Designing an antibody against translation initiation factor IF-1

How can an antibody suit a surface that mixes greasy strands with loops rich in polar and charged groups? Hydrocarbon benefits from burial, while polar groups that give up water need new partners. This site on translation initiation factor IF-1, from the Patescibacteria group, poses both problems.

Target sequence: MLNNNDNLIIVGEVMENLPNTMFRVKIGDSQNTVLCYLSGKMRKHFIKIIPGDKVKIEITPYDKYRGRIIYRM

Starting antibody Fv: VH: QVQLQQPGADLVRPGVSVKLSCKASGYISSLTLFNWVKQRPGQGLEWIGMILFSQGIFRLSQKFKDKATLTVDKSSSTAYMQLSSPTSEDSAVYYCARSELFDLGMKYWGQGTLVTVSA VL: DIVLTQSPASLTVSLGQRATISCRASKSVLRGGYNWLEWYQQKPGQPPKLLIYRASTLQSGIPARFSGSGSRTDFTLTINPVEADDVATYYCQQTREGPKTFGGGTKLEIK

Structure prediction before any mutation:
Amino acid sequence: MLNNNDNLIIVGEVMENLPNTMFRVKIGDSQNTVLCYLSGKMRKHFIKIIPGDKVKIEITPYDKYRGRIIYRM
Amino acid sequence: QVQLQQPGADLVRPGVSVKLSCKASGYISSLTLFNWVKQRPGQGLEWIGMILFSQGIFRLSQKFKDKATLTVDKSSSTAYMQLSSPTSEDSAVYYCARSELFDLGMKYWGQGTLVTVSA
Amino acid sequence: DIVLTQSPASLTVSLGQRATISCRASKSVLRGGYNWLEWYQQKPGQPPKLLIYRASTLQSGIPARFSGSGSRTDFTLTINPVEADDVATYYCQQTREGPKTFGGGTKLEIK
């Protein structure tokens, strides 16, 4: 269960689609990318994500290698 | 070179809100957090909250939820903290300090603003 | 809230000796494979300066005579050898969770 007090929702850009419905998402103008998966809600609704899409991702300062896509902008 | 500019002092009447500024020079990344820290005279450090500069998302200590409001102005590279309804308990030095989203140590500090709430 | 208890409250050492400052957390600060515990030095009239982050990693530009150790709830800042420039108050801070609390501080003096 996620601890909402420590999680942040930020905007990123999808750089590539990866196997198993994973995505590499760039944060801002930096070289930093985060490996992201779709939220259960987005998977349930068959939301398609392609490179170049702007997304909202849920991340924590304590795991920079993994984020959760919660919204396609 | 990263520098954070804060006004040295601010004399404040009780109950009149004050907005403290923290102007950054140098590069500000998408991951940059601005932290605010209170230090009453002769006392220790107290974390108020932090704000992600690029997106304006913030977290506050529960103690300060009705006292402090954190904002940013990207065009001027400035972070702000507004103190609501100041009392003598709010008289302190207020520091701004920068950390990163994934590396939370506060590497760069302003010189602090001494806020004095007049009686 | 995670409470950080520093000991001693003040410490007097001779030049060239070892100074050891303890920080004890009310809850483990281990998270995501790191201990989220920072050490700061503050001299009068100055802002704090970061010395050590993630319990044991020396910040760039800080002399190697400063070191941090410990895990989970028990942490130590060591200054060896102590020099005249080290007269200051030292604070630990946890960043494992909000609010990102500080310890009460340890004042270092040289006799």

Every structure and binding outcome here is computed rather than measured. Antibody residues are labelled heavy or light and numbered sequentially along each chain. Each mutant is built on the running best, initially the starting antibody, and compared with it; only improvements carry forward.

1. Is heavy S30->V/heavy I57->W deleterious to binding? Result: Yes, it is predicted to be deleterious. Valine still touches target I27 but lacks the hydroxyl that bonds to the target D29 backbone. Tryptophan trades target I10 for I9, and heavy R59 loses target L8. The missing bond or the added bulk could be responsible.

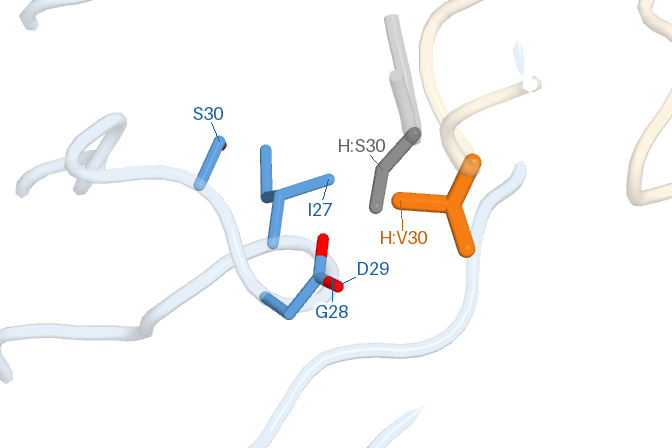
Heavy S30->V near target I27, G28 and D29, with the old side chain gray, the new orange and the target blue. Here and below, any dashes link polar atoms that lie close in one sampled model; the description keeps to bonds found in a majority of the models.

2. True or false: heavy F102->I/light R96->K would cost the antibody some binding. Result: True, much predicted binding is lost. The phenylalanine lies against target I27, I59, P61 and K64, a span isoleucine may be unable to cover. Light R96 uses only its backbone, making it the weaker suspect, but the mutant cannot be placed reliably enough to check.

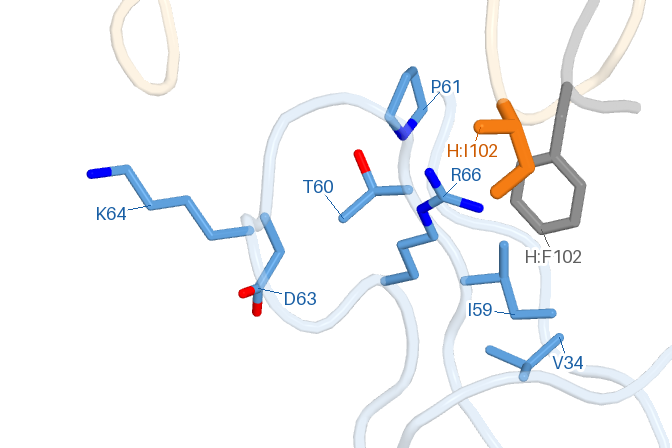
Heavy F102->I near target I59, P61 and K64.

3. Give a verdict on heavy I57->V/light T95->V: tighter, looser, or the same? Result: Tighter in the prediction, making this the running best. The shorter heavy V57 moves from target I10 to L8, while light V95 keeps the backbone hydrogen bond to target Y62. Better hydrophobic fit is plausible, though neither mutation is tested alone.

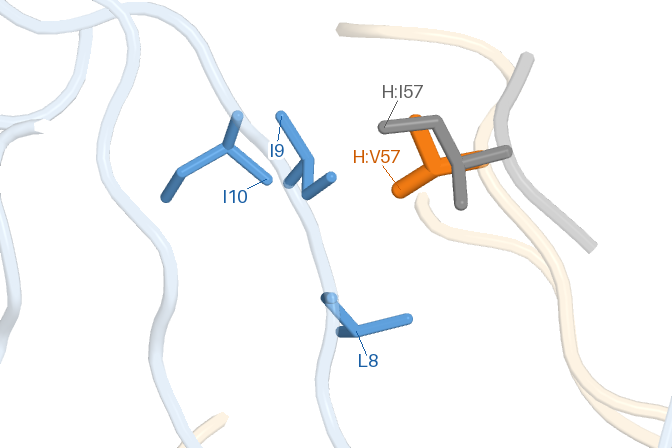
Heavy I57->V near target L8, I9 and I10.

4. Could you tell me whether heavy R59->Q/light R96->L improves affinity? Result: No, predicted affinity drops. Glutamine still bonds to the target N5 backbone but exchanges target L8 for D6. Leucine rests against target Y62 without the former backbone bond. Heavy F102 also loses target P61, and heavy L104 loses target Y62, suggesting a poorer fit around that loop.

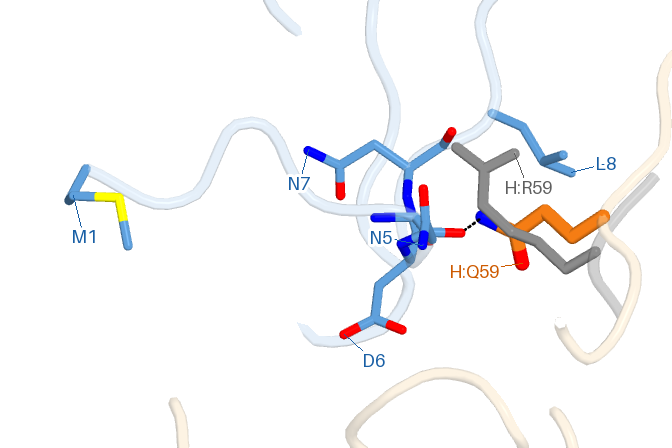
Heavy R59->Q near target N5, D6 and L8.

5. Does light R31->L/light P99->N bind more tightly or more loosely than the running best? Result: Neither; it is modelled to bind about as well. Leucine keeps contact with target Y62 but gives up the salt bridge to target D6. Light K100 picks up that acid, perhaps compensating. Light 99 makes no lasting contact either way.

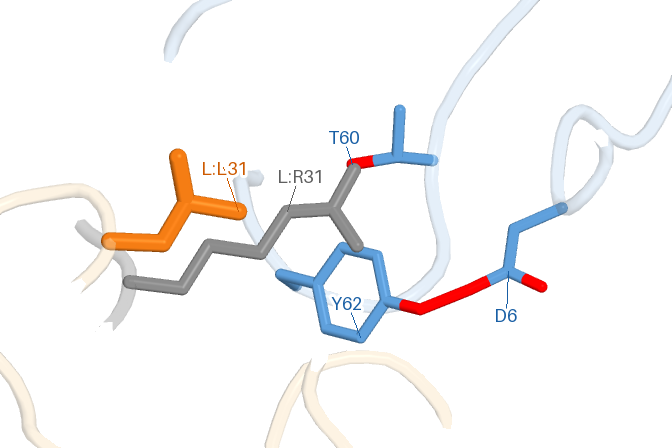
Light R31->L near target D6 and Y62.

6. Would heavy Q55->I/light K100->V tighten or loosen the grip? Result: Loosen it greatly, the prediction says. The glutamine lies along target I10 and V11 and hydrogen-bonds to the latter's backbone, which an isoleucine side chain cannot do. The lysine only grazes target Y62. Losing the amide may matter more, but no dependable structure emerges to confirm it.

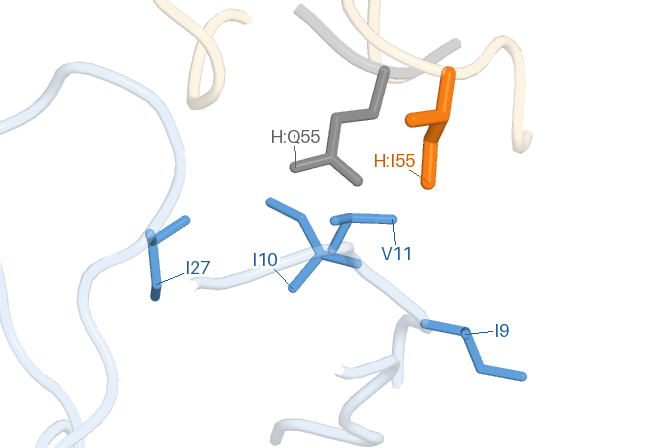
Heavy Q55->I near target I10 and V11.

7. Is light V95->T/light G98->S deleterious to binding? Result: No, it is predicted to be advantageous and becomes the running best, retaining heavy V57. Light 95 returns to threonine with its backbone bond to target Y62 intact. Serine keeps glycine's backbone bond to target D6 and adds one through its hydroxyl, which may help. Heavy L31 and F102 also gain target Y65.

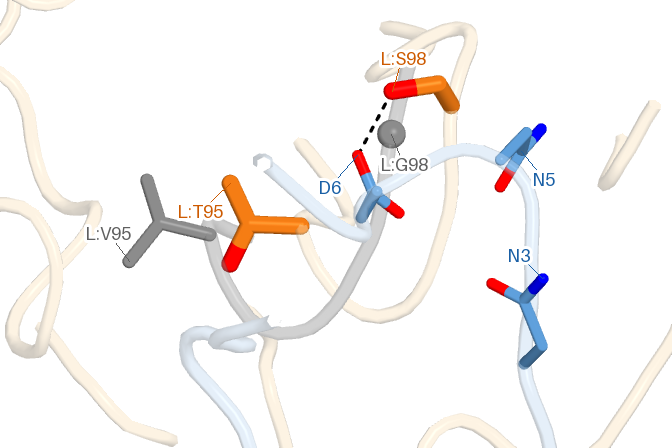
Light G98->S/light V95->T, with target N3, N5 and D6.

8. True or false: heavy R59->K/light R96->S would cost some binding. Result: False; predicted binding is retained. Lysine, another long positive donor, preserves the bonds to the target N5 and N7 backbones. Serine preserves the backbone bond to target Y62, suggesting that light 96 does not need arginine's side chain.

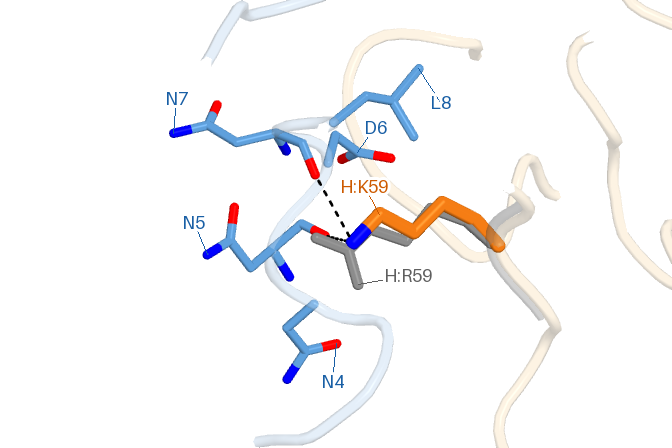
Heavy R59->K near target N5, D6, N7 and L8.

9. What is your verdict on heavy L52->Q/light R31->V: tighter, looser, or the same? Result: Far looser, as computed. Heavy 52 goes from brushing target I10 to bonding with the target I9 backbone. Valine keeps target Y62 but loses arginine's bond to target N4. Heavy S30 and L31 both lose target N32, so the new bond may come with an unfavorable shift across the interface.

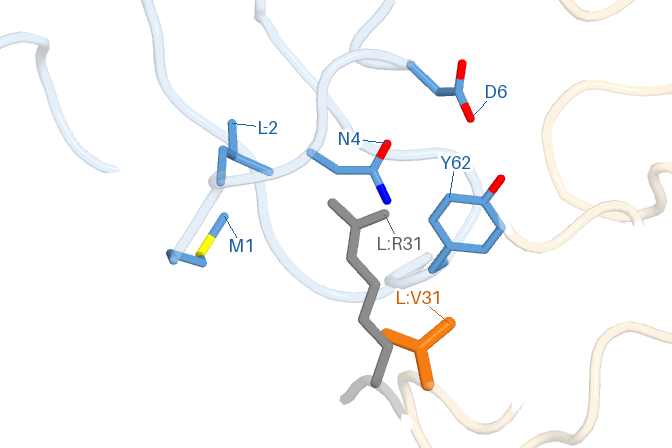
Light R31->V near target N4, D6 and Y62.

10. Can you tell me whether light W36->L/light T95->Y improves affinity? Result: No, expected affinity drops sharply. Both positions lose target Y62, previously held by the tryptophan ring and the threonine backbone, and heavy L101 and F102 lose target P61. Shrinking one side chain while enlarging the other probably spoils the seat for this loop.

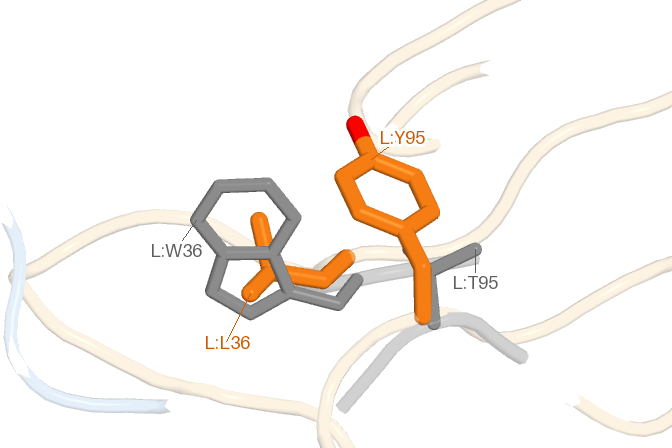
Light W36->L/light T95->Y, with the old binder laid onto the new pose and no target residue close enough to draw.

11. Does heavy L31->F/light S98->L bind more tightly or more loosely than the running best? Result: Neither; predicted binding is similar. Phenylalanine adds target I27 and V34 to the existing N32 and Y65 contacts. Leucine keeps the backbone bond to target D6 but lacks serine's hydroxyl, and light K100 loses its bonds to target D6 and Y62. Gains and losses may cancel.

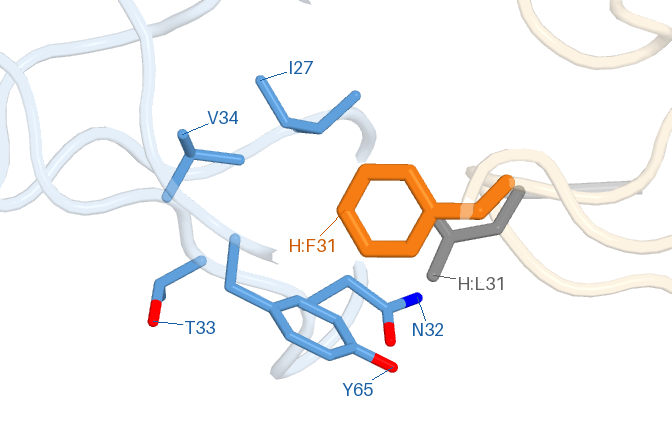
Heavy L31->F near target I27, N32, V34 and Y65.

12. Would heavy F58->D/light R96->F tighten or loosen the grip? Result: It is predicted to loosen it. Heavy 58 loses only a glancing touch on target L8, and light 96 keeps its backbone bond to target Y62. These contacts do not explain the decline.

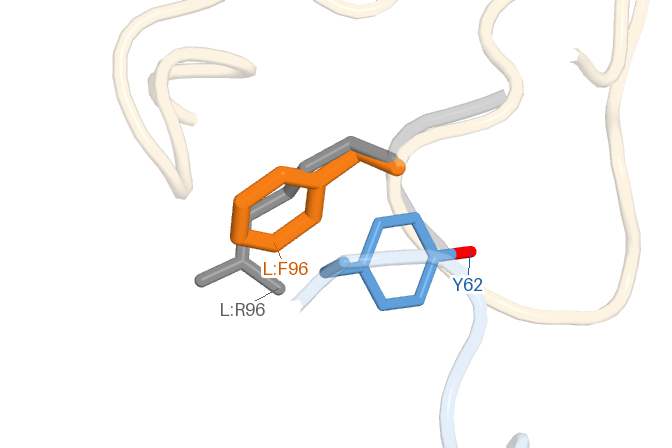
Light R96->F near target Y62.

13. Is heavy L31->Y/light S98->N deleterious to binding? Result: No, it is computed to be advantageous, and both mutations join the running best. Tyrosine keeps target Y65, adds target I27 and V34, and hydrogen-bonds to the target N32 backbone. Asparagine trades serine's side-chain bond to target D6 for bonds to target N5. Comparison with mutant 11 suggests that polar groups help at one or both positions.

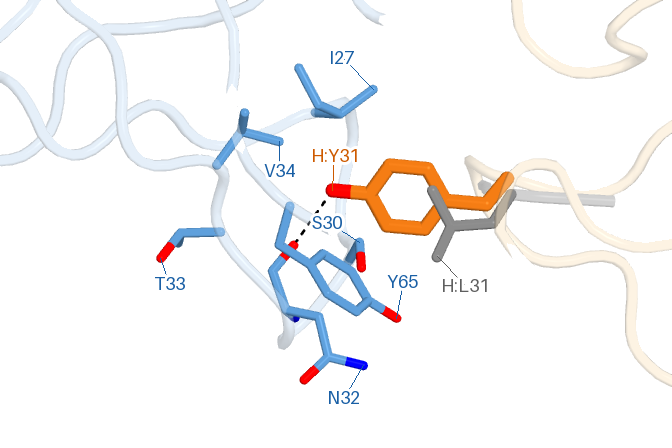
Heavy L31->Y near target I27, N32, V34 and Y65.

14. True or false: heavy Y31->E/heavy F58->I would cost some binding. Result: True, modelled binding is lost. Glutamate bonds to target S30 and abandons the ring's contacts with target I27, V34 and Y65, a patch probably too greasy for a charge. Heavy 58 again loses its faint touch on target L8, and may share the blame.

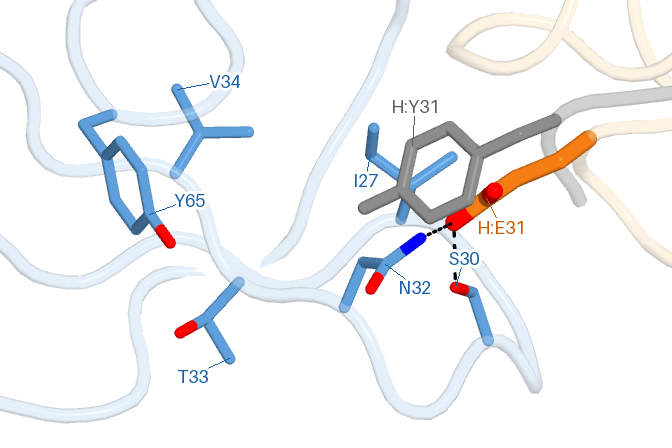
Heavy Y31->E near target I27, S30, V34 and Y65.

15. Could you say whether heavy L101->I/light R31->M improves affinity? Result: No, computed affinity drops. Isoleucine, branching nearer the backbone, keeps target I59 but swaps target P61 for L8, while heavy V57 loses target L8 and heavy F102 loses target I59. Methionine forfeits the salt bridge to target D6. Mutant 5 tolerates that loss, so disturbed packing seems the likelier cause.

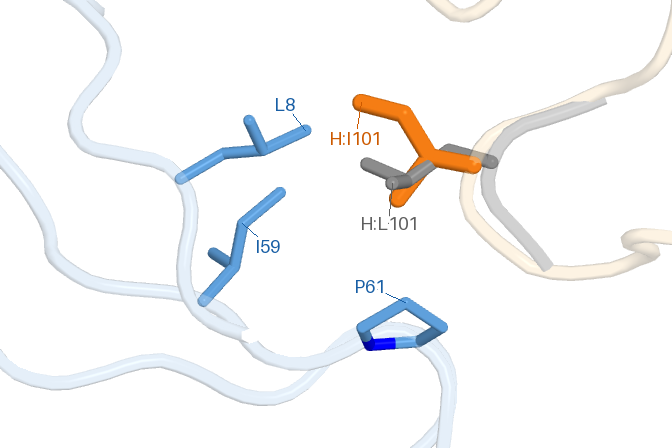
Heavy L101->I near target L8, I59 and P61.

16. Would light W36->Y/light K100->F tighten or loosen the grip? Result: Neither, according to the prediction. Tyrosine still lies against target Y62, suggesting that another aromatic ring can stand in for tryptophan. Phenylalanine merely skims that residue, giving up lysine's hydrogen bond with no evident net cost.

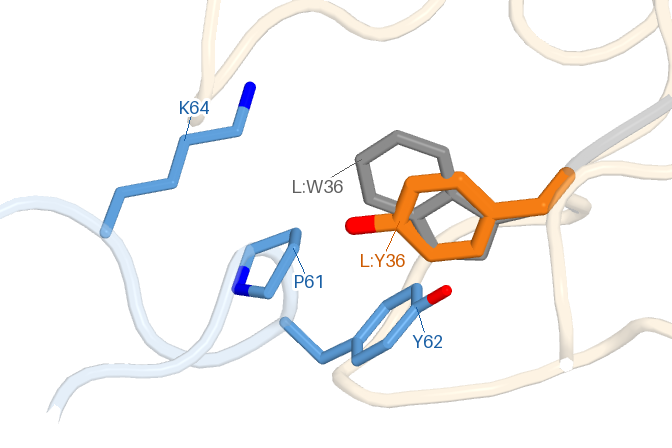
Light W36->Y near target P61, Y62 and K64.

The overall best is mutant 13, predicted to bind far better than the start. It carries heavy L31->Y/heavy I57->V/light G98->N.

Final sequence: VH: QVQLQQPGADLVRPGVSVKLSCKASGYISSYTLFNWVKQRPGQGLEWIGMILFSQGVFRLSQKFKDKATLTVDKSSSTAYMQLSSPTSEDSAVYYCARSELFDLGMKYWGQGTLVTVSA VL: DIVLTQSPASLTVSLGQRATISCRASKSVLRGGYNWLEWYQQKPGQPPKLLIYRASTLQSGIPARFSGSGSRTDFTLTINPVEADDVATYYCQQTRENPKTFGGGTKLEIK

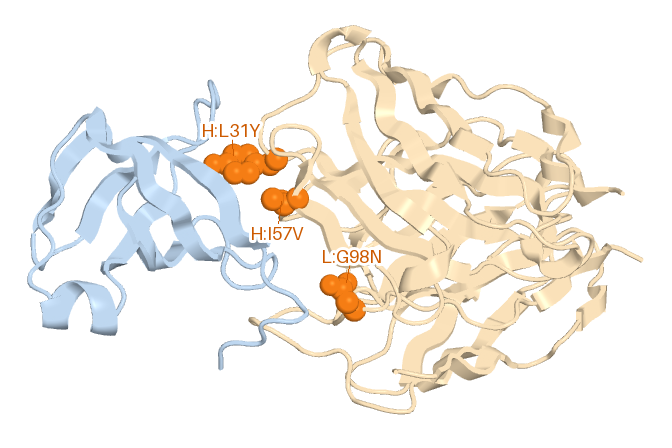
The final complex, with the target pale blue, the binder pale orange and side chains that differ from the start as orange spheres.

What does this target want? Because mutations come in pairs, each preference is an inference. The predictions favor hydrophobic cover for the target's I59 to Y65 stretch: heavy L101, F102 and L104, plus an aromatic ring at light 36. Light 95 and 96 hold target Y62 through their backbones, with threonine or valine suiting the first and arginine or serine the second. Tyrosine at heavy 31 and compact valine at heavy 57 extend the packing.

Around that core, the predictions favor hydrogen bonding, largely to the target's backbone: serine at heavy 30, glutamine at heavy 55, arginine or lysine at heavy 59, and asparagine at light 98. They disfavor removing the rings at heavy 58, heavy 102 or light 36, placing bulky hydrophobic groups at heavy 57, light 95 or light 96, and introducing an acid at heavy 31 or an amide at heavy 52.